# Supplementary Note: Sequence edits in a minibinder against an antibiotic biosynthesis monooxygenase

The target is an antibiotic biosynthesis monooxygenase from Desulfobacterales, possibly one domain of a longer protein. The binder is a 68-residue minibinder. Structures and outcomes alike are computed here, and none has been measured.

Target sequence: MVGLELRILLEKEKRKEFLQAFDLLSKPQDKNDACVQKTLYENVGEDGRFIWVERWKDLKALKNYLISDHYRSLLGVIEVLGELEDMQLVEFKASFDH

Starting binder sequence: MKVKVYEIYETPVSLGDYTFYVRLSRIEDDKIYLLELYVAVGSDPDKDEEIKEFVKENIDEVIEKVLS

In silico complex, binder last:
Amino acid sequence: MVGLELRILLEKEKRKEFLQAFDLLSKPQDKNDACVQKTLYENVGEDGRFIWVERWKDLKALKNYLISDHYRSLLGVIEVLGELEDMQLVEFKASFDH
Amino acid sequence: MKVKVYEIYETPVSLGDYTFYVRLSRIEDDKIYLLELYVAVGSDPDKDEEIKEFVKENIDEVIEKVLS
Repeated sequence: MVGLELRILLEKEKRKEFLQAFDLLSKPQDKNDACVQKTLYENVGEDGRFIWVERWKDLKALKNYLISDHYRSLLGVIEVLGELEDMQLVEFKASFDH
Repeated sequence: MKVKVYEIYETPVSLGDYTFYVRLSRIEDDKIYLLELYVAVGSDPDKDEEIKEFVKENIDEVIEKVLS
């Protein structure tokens, strides 16, 4: 399983609006079953530092998503509300407690 | 810092009634993992904050659980 990780810095005043945007952008809007899950994490030690995680079945599907209008909309929301600090393509390893 | 993140190990960890997430990322030299603690947010903001406070207040027990 492969994934996209976006590290995002938000001012506290933008947190509510960003969480609302996450809710909207994480809805399944088409029949693309290749995206398994979207999760927003906040760092325990640093308020306003988030990771937006998307889990995808395969790299080909993820690469097609990265050139999509939906992904461009996500980047636009991040740039309006906060700051994109980092973007990485990752491989999720098996864990005992998934 | 120029850490490349290629592999993610993500494990939910439970202490008491709280669940939080341990994320291990392998850095360039393969010997060292970056360890980060996270809360999945959005569904219950008051509980999300309680989990963060619990982890901070019990950090020694959390580290021991994670490394065991």

The site on the target is mixed in character. Its strands present charged residues (Glu5, Arg7, Glu42, Arg55) beside Tyr41 and Ile51, a helix adds Arg15 and Leu19, and a loop adds Val44 and Asp47. In the starting model, the binder meets this surface with three strands and a helix. On strand 1, binder Glu10 forms a salt bridge with target Arg55. On strand 2, binder Arg23 pairs with target Glu5. On strand 3, binder Glu36 pairs with target Arg7, and binder Tyr38 lies among target Tyr41, Glu42, Asn43 and Ile51. Each variant below is compared with the template, the best design so far.

## 1. Tyr6Leu

This edit, on binder strand 1, leaves predicted affinity about the same, and the template stays. Tyr6 pairs through its backbone with target Glu91. Leu6 keeps that bond, adds a backbone bond to target Leu89 and touches target Gln88. Backbone pairing does not depend directly on the side chain, which may be why the swap is tolerated.

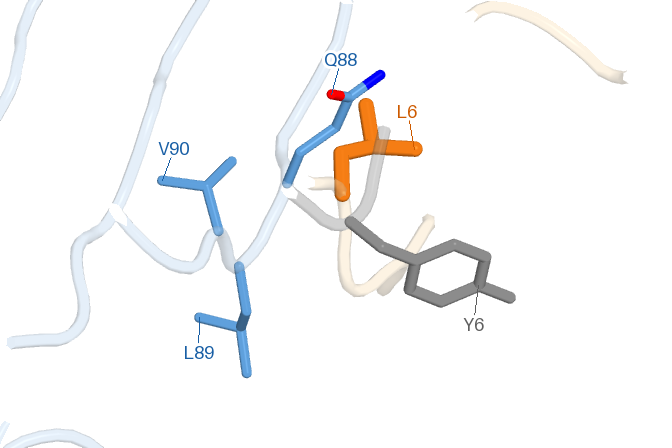
Close-up of Tyr6Leu, with the old side chain in gray, the new one in orange and target residues Gln88, Leu89 and Val90 in blue. In every panel, a dashed line is a polar contact in that particular model; the description keeps to bonds found in a majority of the models.

## 2. Leu37Asn

The edit falls on binder strand 3, and the variant performs on a par with the template in silico, so the template is kept. Leu37 packs against target Val44 and pairs with it through the backbone; Asn37 retains only the backbone pairing. The polar side chain probably suits Val44 less well. Elsewhere, binder Ile8 loses its backbone bonds to target Glu91 and Lys93, while binder Met1 and Val3 gain contacts with target Leu66, Leu89 and Val90.

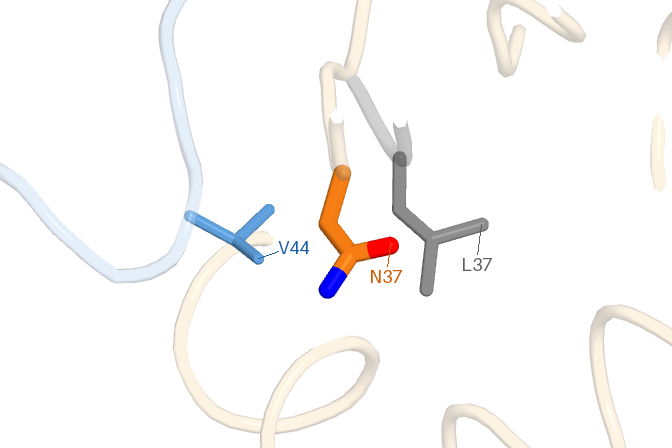
Close-up of Leu37Asn beside target Val44.

## 3. Val39Lys

Also on binder strand 3, this variant underperforms the template in silico, and the template is unchanged. Val39 forms backbone hydrogen bonds with target Glu42. The model with Lys39 is too uncertain for its contacts to be read. Since lysine's charge is opposite to that of Glu42, simple repulsion from that residue does not account for the loss, and the cause stays open.

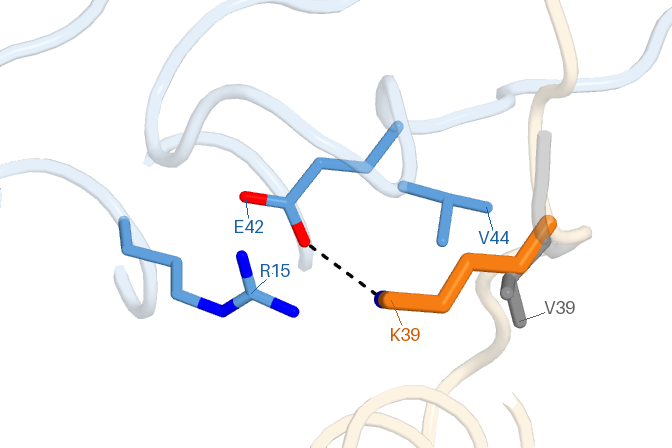
Close-up of Val39Lys, with target residues Arg15, Glu42 and Val44.

## 4. Val5Thr/Ile8Phe/Pro12Tyr/Val39Tyr

Three edits on strand 1 and one on strand 3 together give no clear change in predicted affinity; the template stands. Tyr39 keeps the backbone pairing with target Glu42, and adds a hydrogen bond to that residue and packing on target Val44. Phe8 still packs on target Val90 and Phe92 but gives up the contact with Glu5 and the backbone bonds to Glu91 and Lys93. Residues 5 and 12 have only marginal contacts before and after. The binder also shifts in its modelled position, so gains on one strand may offset losses on the other.

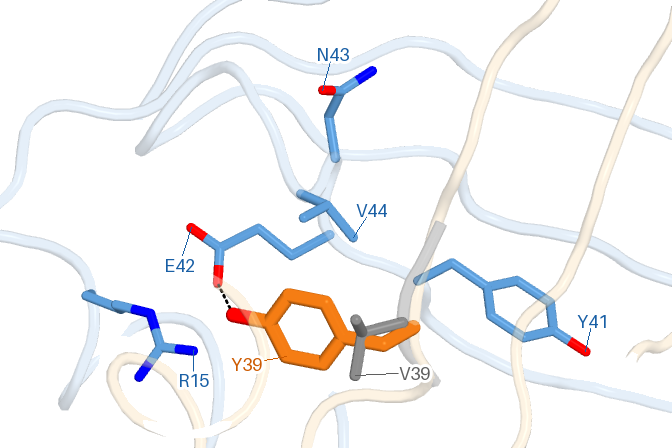
Close-up of Val39Tyr, with target residues Arg15, Tyr41, Glu42, Asn43 and Val44.

## 5. Tyr6Arg/Ile8Ser/Tyr9Trp/Thr11Val

These four strand 1 edits together are computed to be neutral, and the template carries on. Arg6 forms a salt bridge with target Glu5, though it also sits near the like-charged Arg7. Ser8 loses nearly all that Ile8 had, namely packing on target Glu5, Val90 and Phe92 and backbone bonds to Glu91 and Lys93. Trp9 exchanges target Lys93 for Phe96, and Val11 has no lasting contact. The new charge pair may compensate for the lost hydrophobic packing, but the edits cannot be separated.

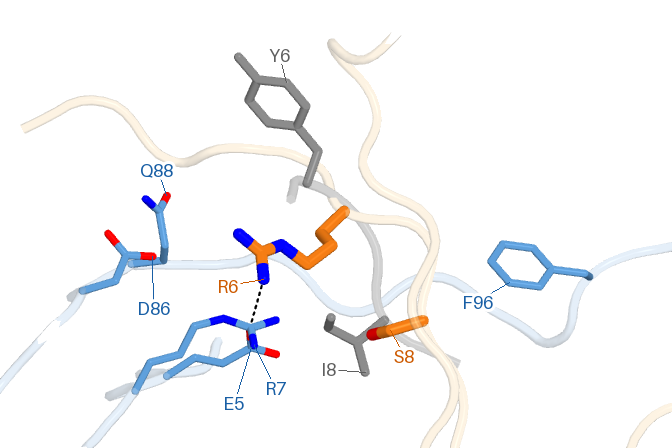
Close-up of Tyr6Arg and Ile8Ser, the old binder laid onto the new pose, with target residues Glu5, Arg7, Asp86, Gln88 and Phe96.

## 6. Lys52Leu

This edit sits on the binder helix. Predicted affinity increases by a large margin, and the variant becomes the new template. Lys52 forms salt bridges with target Glu42 and Asp47, but lies close to the like-charged Arg15. Leu52 gives up both bridges and packs on Glu42. The binder shifts: Arg23 now packs on target Tyr41 and Ile51, and Tyr38 gains a hydrogen bond to target Asn43, while several strand 1 contacts disappear. Relief from the positive charge of Arg15 may contribute, though the lost salt bridges make the size of the gain hard to explain from contacts alone.

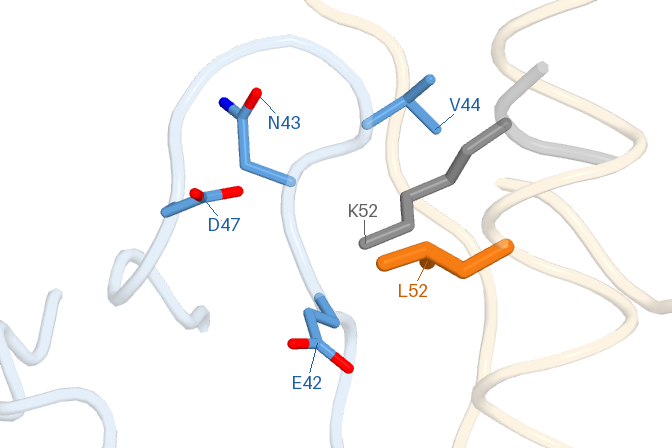
Close-up of Lys52Leu, with target residues Glu42, Asn43, Val44 and Asp47.

## 7. Glu36Gln

On binder strand 3, this edit is computed to be unfavorable, and the Leu52 template is retained. Glu36 forms a salt bridge with target Arg7; Gln36 has no lasting contact. Glutamine carries no charge, so it cannot replace that pairing, a likely part of the loss. Binder Tyr38 also loses its hydrogen bond to Arg7, and binder Glu10 and Arg23 lose packing on target Tyr41 and Ile51 respectively.

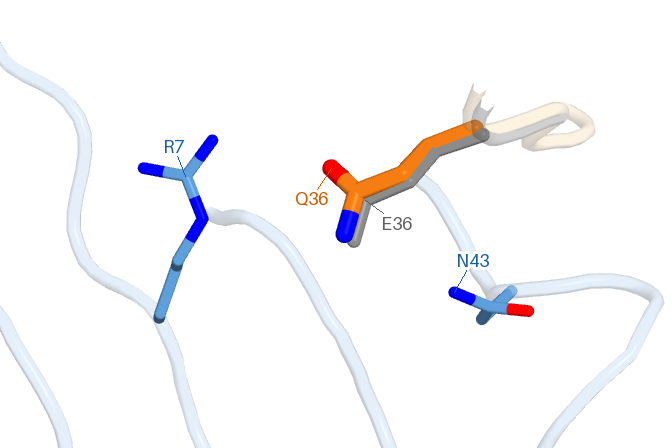
Close-up of Glu36Gln, with target residues Arg7 and Asn43.

## 8. Glu7Ala/Leu37Arg/Pro45Ser/Lys65Tyr

Edits on strands 1 and 3 and at two helix positions combine into a variant that underperforms badly in silico; the template does not change. Arg37 keeps both the packing and the backbone pairing with target Val44. Ala7 gains a contact with target Phe96, and residue 65 touches nothing consistently before or after. Ser45 loses the packing of Pro45 on target Leu19, perhaps because serine is smaller and more polar. Tyr38 also loses its hydrogen bond to target Arg7. These changes seem modest beside so large a drop, and no single edit can be blamed.

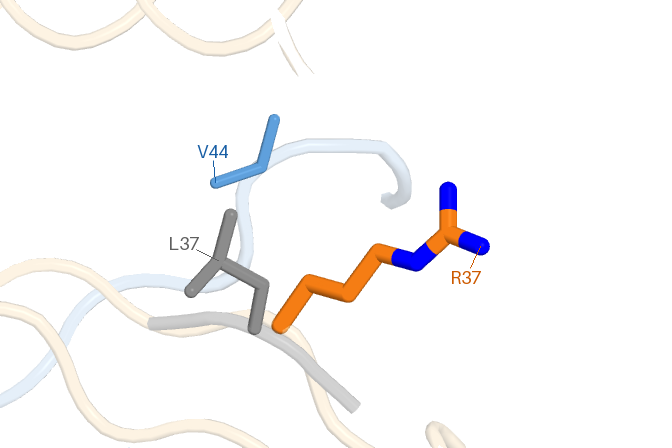
Close-up of Leu37Arg beside target Val44.

## 9. Glu10Asp/Arg23Glu/Tyr38Phe/Pro45Ala

With one edit on each strand and one on the helix, predicted affinity decreases sharply, leaving the template in place. Asp10 hydrogen-bonds to target Gln37 and Tyr41 but loses the salt bridge with Arg55. Glu23 still packs on Tyr41, yet its pairing with target Glu5 is gone. Phe38 keeps most of its packing and loses the hydrogen bonds to target Arg7 and Asn43. Ala45 gains a backbone hydrogen bond to target Arg15 and packs on Lys16. Reversing the charge opposite Glu5 is a plausible contributor, but the four edits are tested only together.

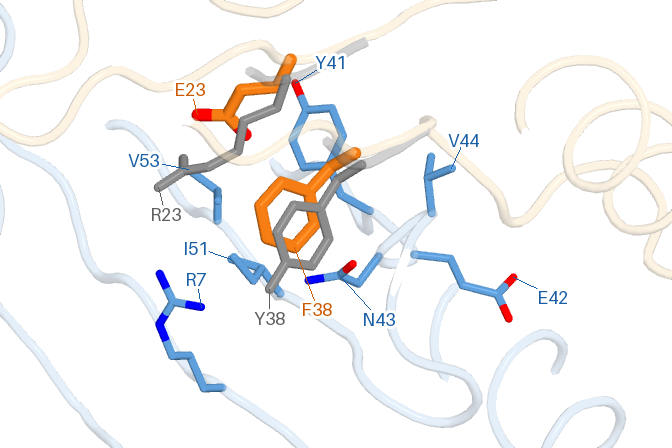
Close-up of Tyr38Phe and Arg23Glu, with target residues Arg7, Tyr41, Glu42, Asn43, Val44, Ile51 and Val53.

## 10. Ile8Leu/Tyr9Ile/Arg23Gln/Tyr38Ser

This combination across the three strands is predicted to bind less well than the template, which therefore stays. Gln23 packs on target Tyr41 but has no salt bridge with Glu5. Ser38 leaves only faint contacts where Tyr38 packs broadly and hydrogen-bonds to target Arg7 and Asn43. Residues 8 and 9 contribute little in either version. Binder Glu10 and Glu36 also lose their salt bridges with target Arg55 and Arg7. Serine's small size probably leaves the Tyr38 site underfilled, though its share of the loss is unknown.

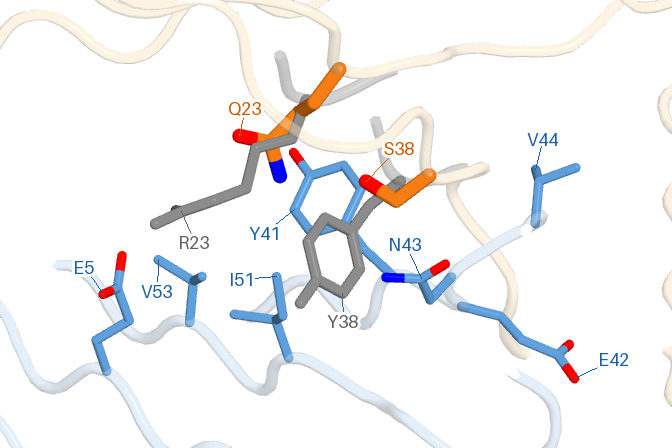
Close-up of Tyr38Ser and Arg23Gln, with target residues Glu5, Tyr41, Glu42, Asn43, Val44, Ile51 and Val53.

## 11. Lys4Ile

For this strand 1 edit, predicted affinity holds steady, and the template is kept. Neither Lys4 nor Ile4 has a lasting contact with the target, which fits the lack of effect.

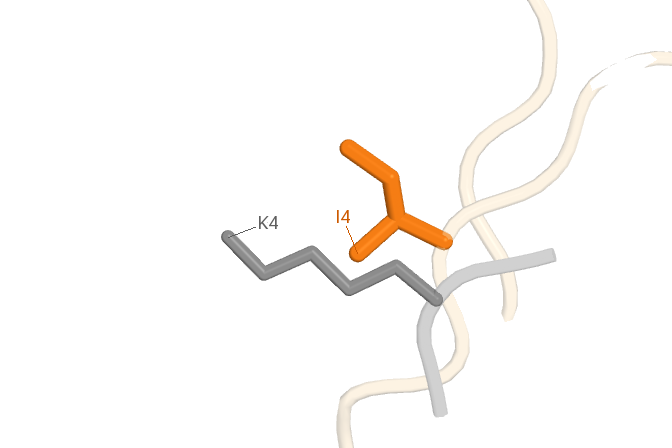
Close-up of Lys4Ile, where no target residue is close enough to be drawn.

## 12. Ser25Glu/Glu49Asp/Leu52Met/Val55Ala

One strand 2 edit and three helix edits together outperform the template in silico, by a clear margin, and the variant becomes the new template. Ser25 has no lasting contact, whereas Glu25 forms a salt bridge with target Arg7. Asp49 keeps the salt bridge of Glu49 with target Arg15. Met52 packs on target Val44 as well as Glu42, and Ala55 still packs on Val44, now joined by binder Val39 and Ile59. In exchange, binder Glu36 and Tyr38 lose their contacts with Arg7. The added negative charge facing Arg7 is a reasonable partial explanation, but the edits are not isolated.

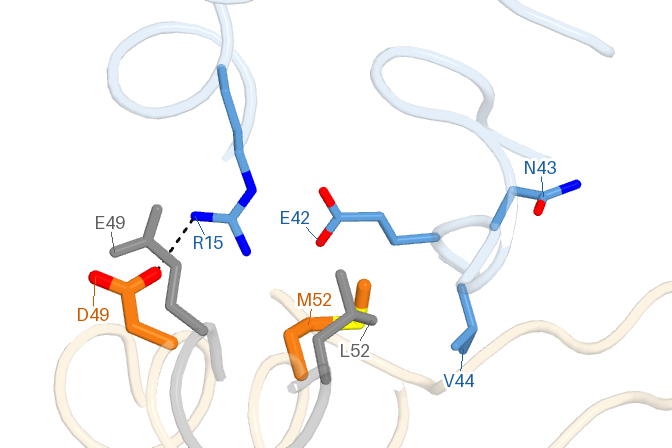
Close-up of Leu52Met and Glu49Asp, with target residues Arg15, Glu42, Asn43 and Val44.

## 13. Val22Phe

This strand 2 edit is computed to be strongly unfavorable, so the template remains. Both Val22 and Phe22 make only slight contact with target Tyr41. Binder Glu10 loses its packing on Tyr41, and binder Val39 loses its packing on target Val44. Phenylalanine's extra bulk may disturb the neighboring strands, but the contacts do not explain so large a loss.

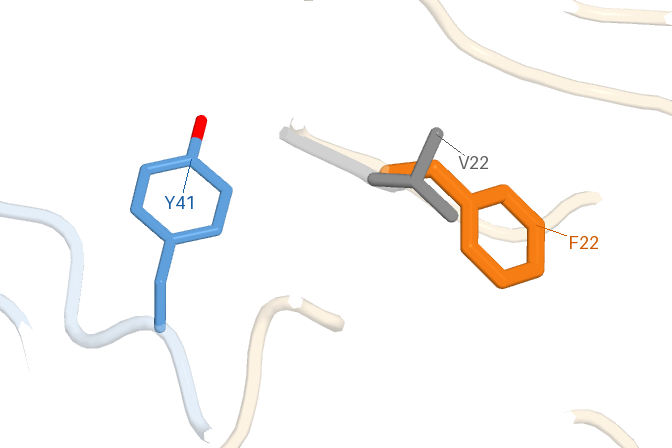
Close-up of Val22Phe beside target Tyr41.

## 14. Glu10Phe

Here, on strand 1, predicted affinity decreases, and the template is not replaced. Phe10 still packs on target Tyr41 but cannot form the salt bridge that Glu10 makes with Arg55, a likely cost of losing the charge. The binder shifts as well, and Arg23 no longer packs on target Tyr41 and Ile51.

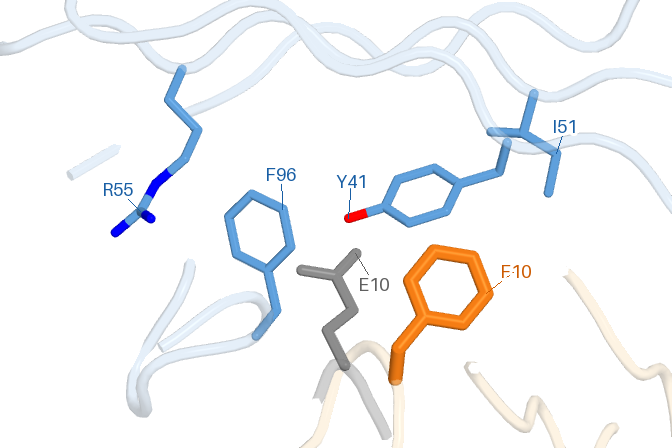
Close-up of Glu10Phe, with target residues Tyr41, Ile51, Arg55 and Phe96.

## 15. Glu25Trp

The strand 2 variant falls far short of the template in silico, and the template persists. Glu25 forms a salt bridge with target Arg7, which Trp25 only grazes. An uncharged aromatic ring cannot replace that charge pair, which probably accounts for part of the drop. Binder Glu10 and Arg23 also lose their packing on target Tyr41, and binder Val39 its packing on Val44.

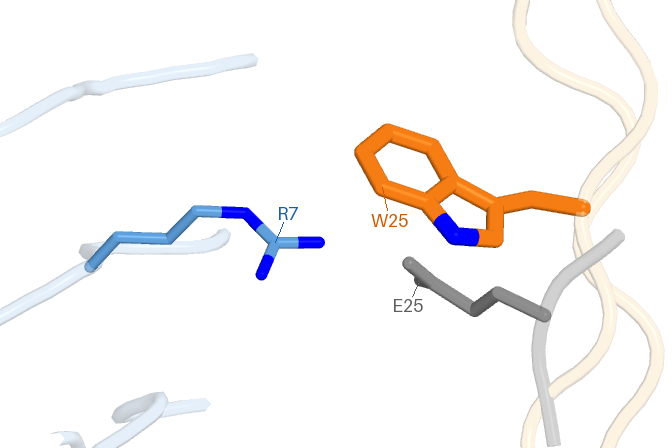
Close-up of Glu25Trp, the old binder laid onto the new pose, with target Arg7.

## 16. Glu25Asp/Tyr38Glu/Met52Arg/Ile59Lys

Two strand edits and two helix edits together are computed to be unfavorable, and the template is left as it was. Asp25 keeps the salt bridge with target Arg7. Glu38 keeps the packing of Tyr38 but loses the hydrogen bond to target Asn43. Arg52 gains salt bridges with target Glu42 and Asp47 and a hydrogen bond to the backbone of Asn43, yet sits near the like-charged Arg15. Lys59 loses the packing of Ile59 on Val44, as might be expected of a charged side chain beside a hydrophobic one. The shares of the four edits cannot be told apart.

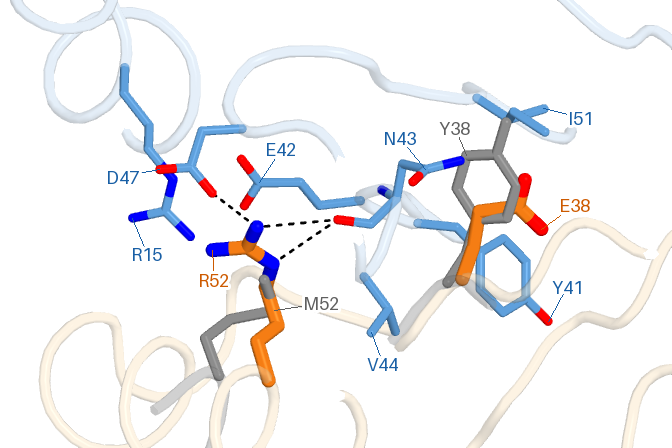
Close-up of Tyr38Glu and Met52Arg, with target residues Arg15, Tyr41, Glu42, Asn43, Val44, Asp47 and Ile51.

## The best design

The best design is the variant that brings in Glu25, Asp49, Met52 and Ala55. Its predicted affinity is far above that of the starting design, and its modelled interface is confident.

Final binder sequence: MKVKVYEIYETPVSLGDYTFYVRLERIEDDKIYLLELYVAVGSDPDKDDEIMEFAKENIDEVIEKVLS

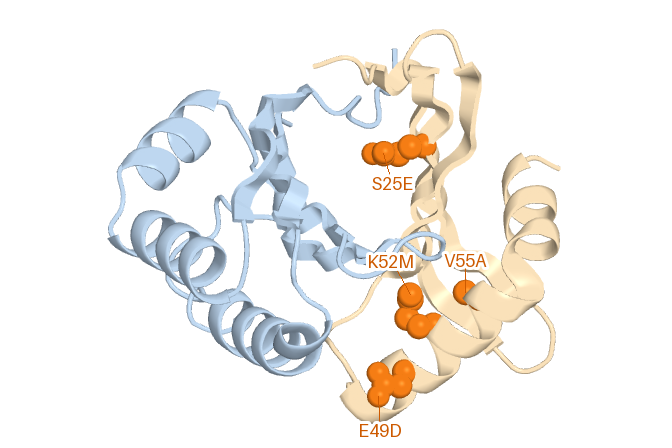
The whole final complex, with the target in pale blue, the binder in pale orange and the side chains that differ from the start as orange spheres.

## What this target wants from a binder

The predictions favor acidic side chains facing the target's arginines. Binder Glu10 pairs with target Arg55, and replacing it with phenylalanine alone is unfavorable. Glu25 pairs with Arg7, and tryptophan there is strongly unfavorable; aspartate keeps the pairing, but is tested only within a losing combination. Glu36 also matters in the one test it receives, made while it pairs with Arg7. In the final model it bonds to Asn43 instead. An acid at position 49 pairs with Arg15, as either glutamate or aspartate.

Binder Arg23 complements target Glu5, and Tyr38 fills the surface around Tyr41, Glu42, Asn43 and Ile51. Every replacement tried at these two positions belongs to a losing combination, so keeping them is prudent rather than proven.

On the helix, position 52 favors an uncharged, hydrophobic side chain. Changing lysine to leucine there gives the largest isolated gain, and arginine returns only in a losing group, even though both basic residues form salt bridges. Around target Val44, Ala55 and Ile59 supply hydrophobic contact, and a lysine at position 59 loses it. Position 39 pairs through its backbone with Glu42; lysine there is unfavorable, while tyrosine is tolerated within a neutral group.

The predictions also advise against phenylalanine at position 22, for reasons the contacts leave unclear. Positions 4 and 6 look permissive in single tests, as does position 37 for asparagine, although the last two were tested only in the starting design.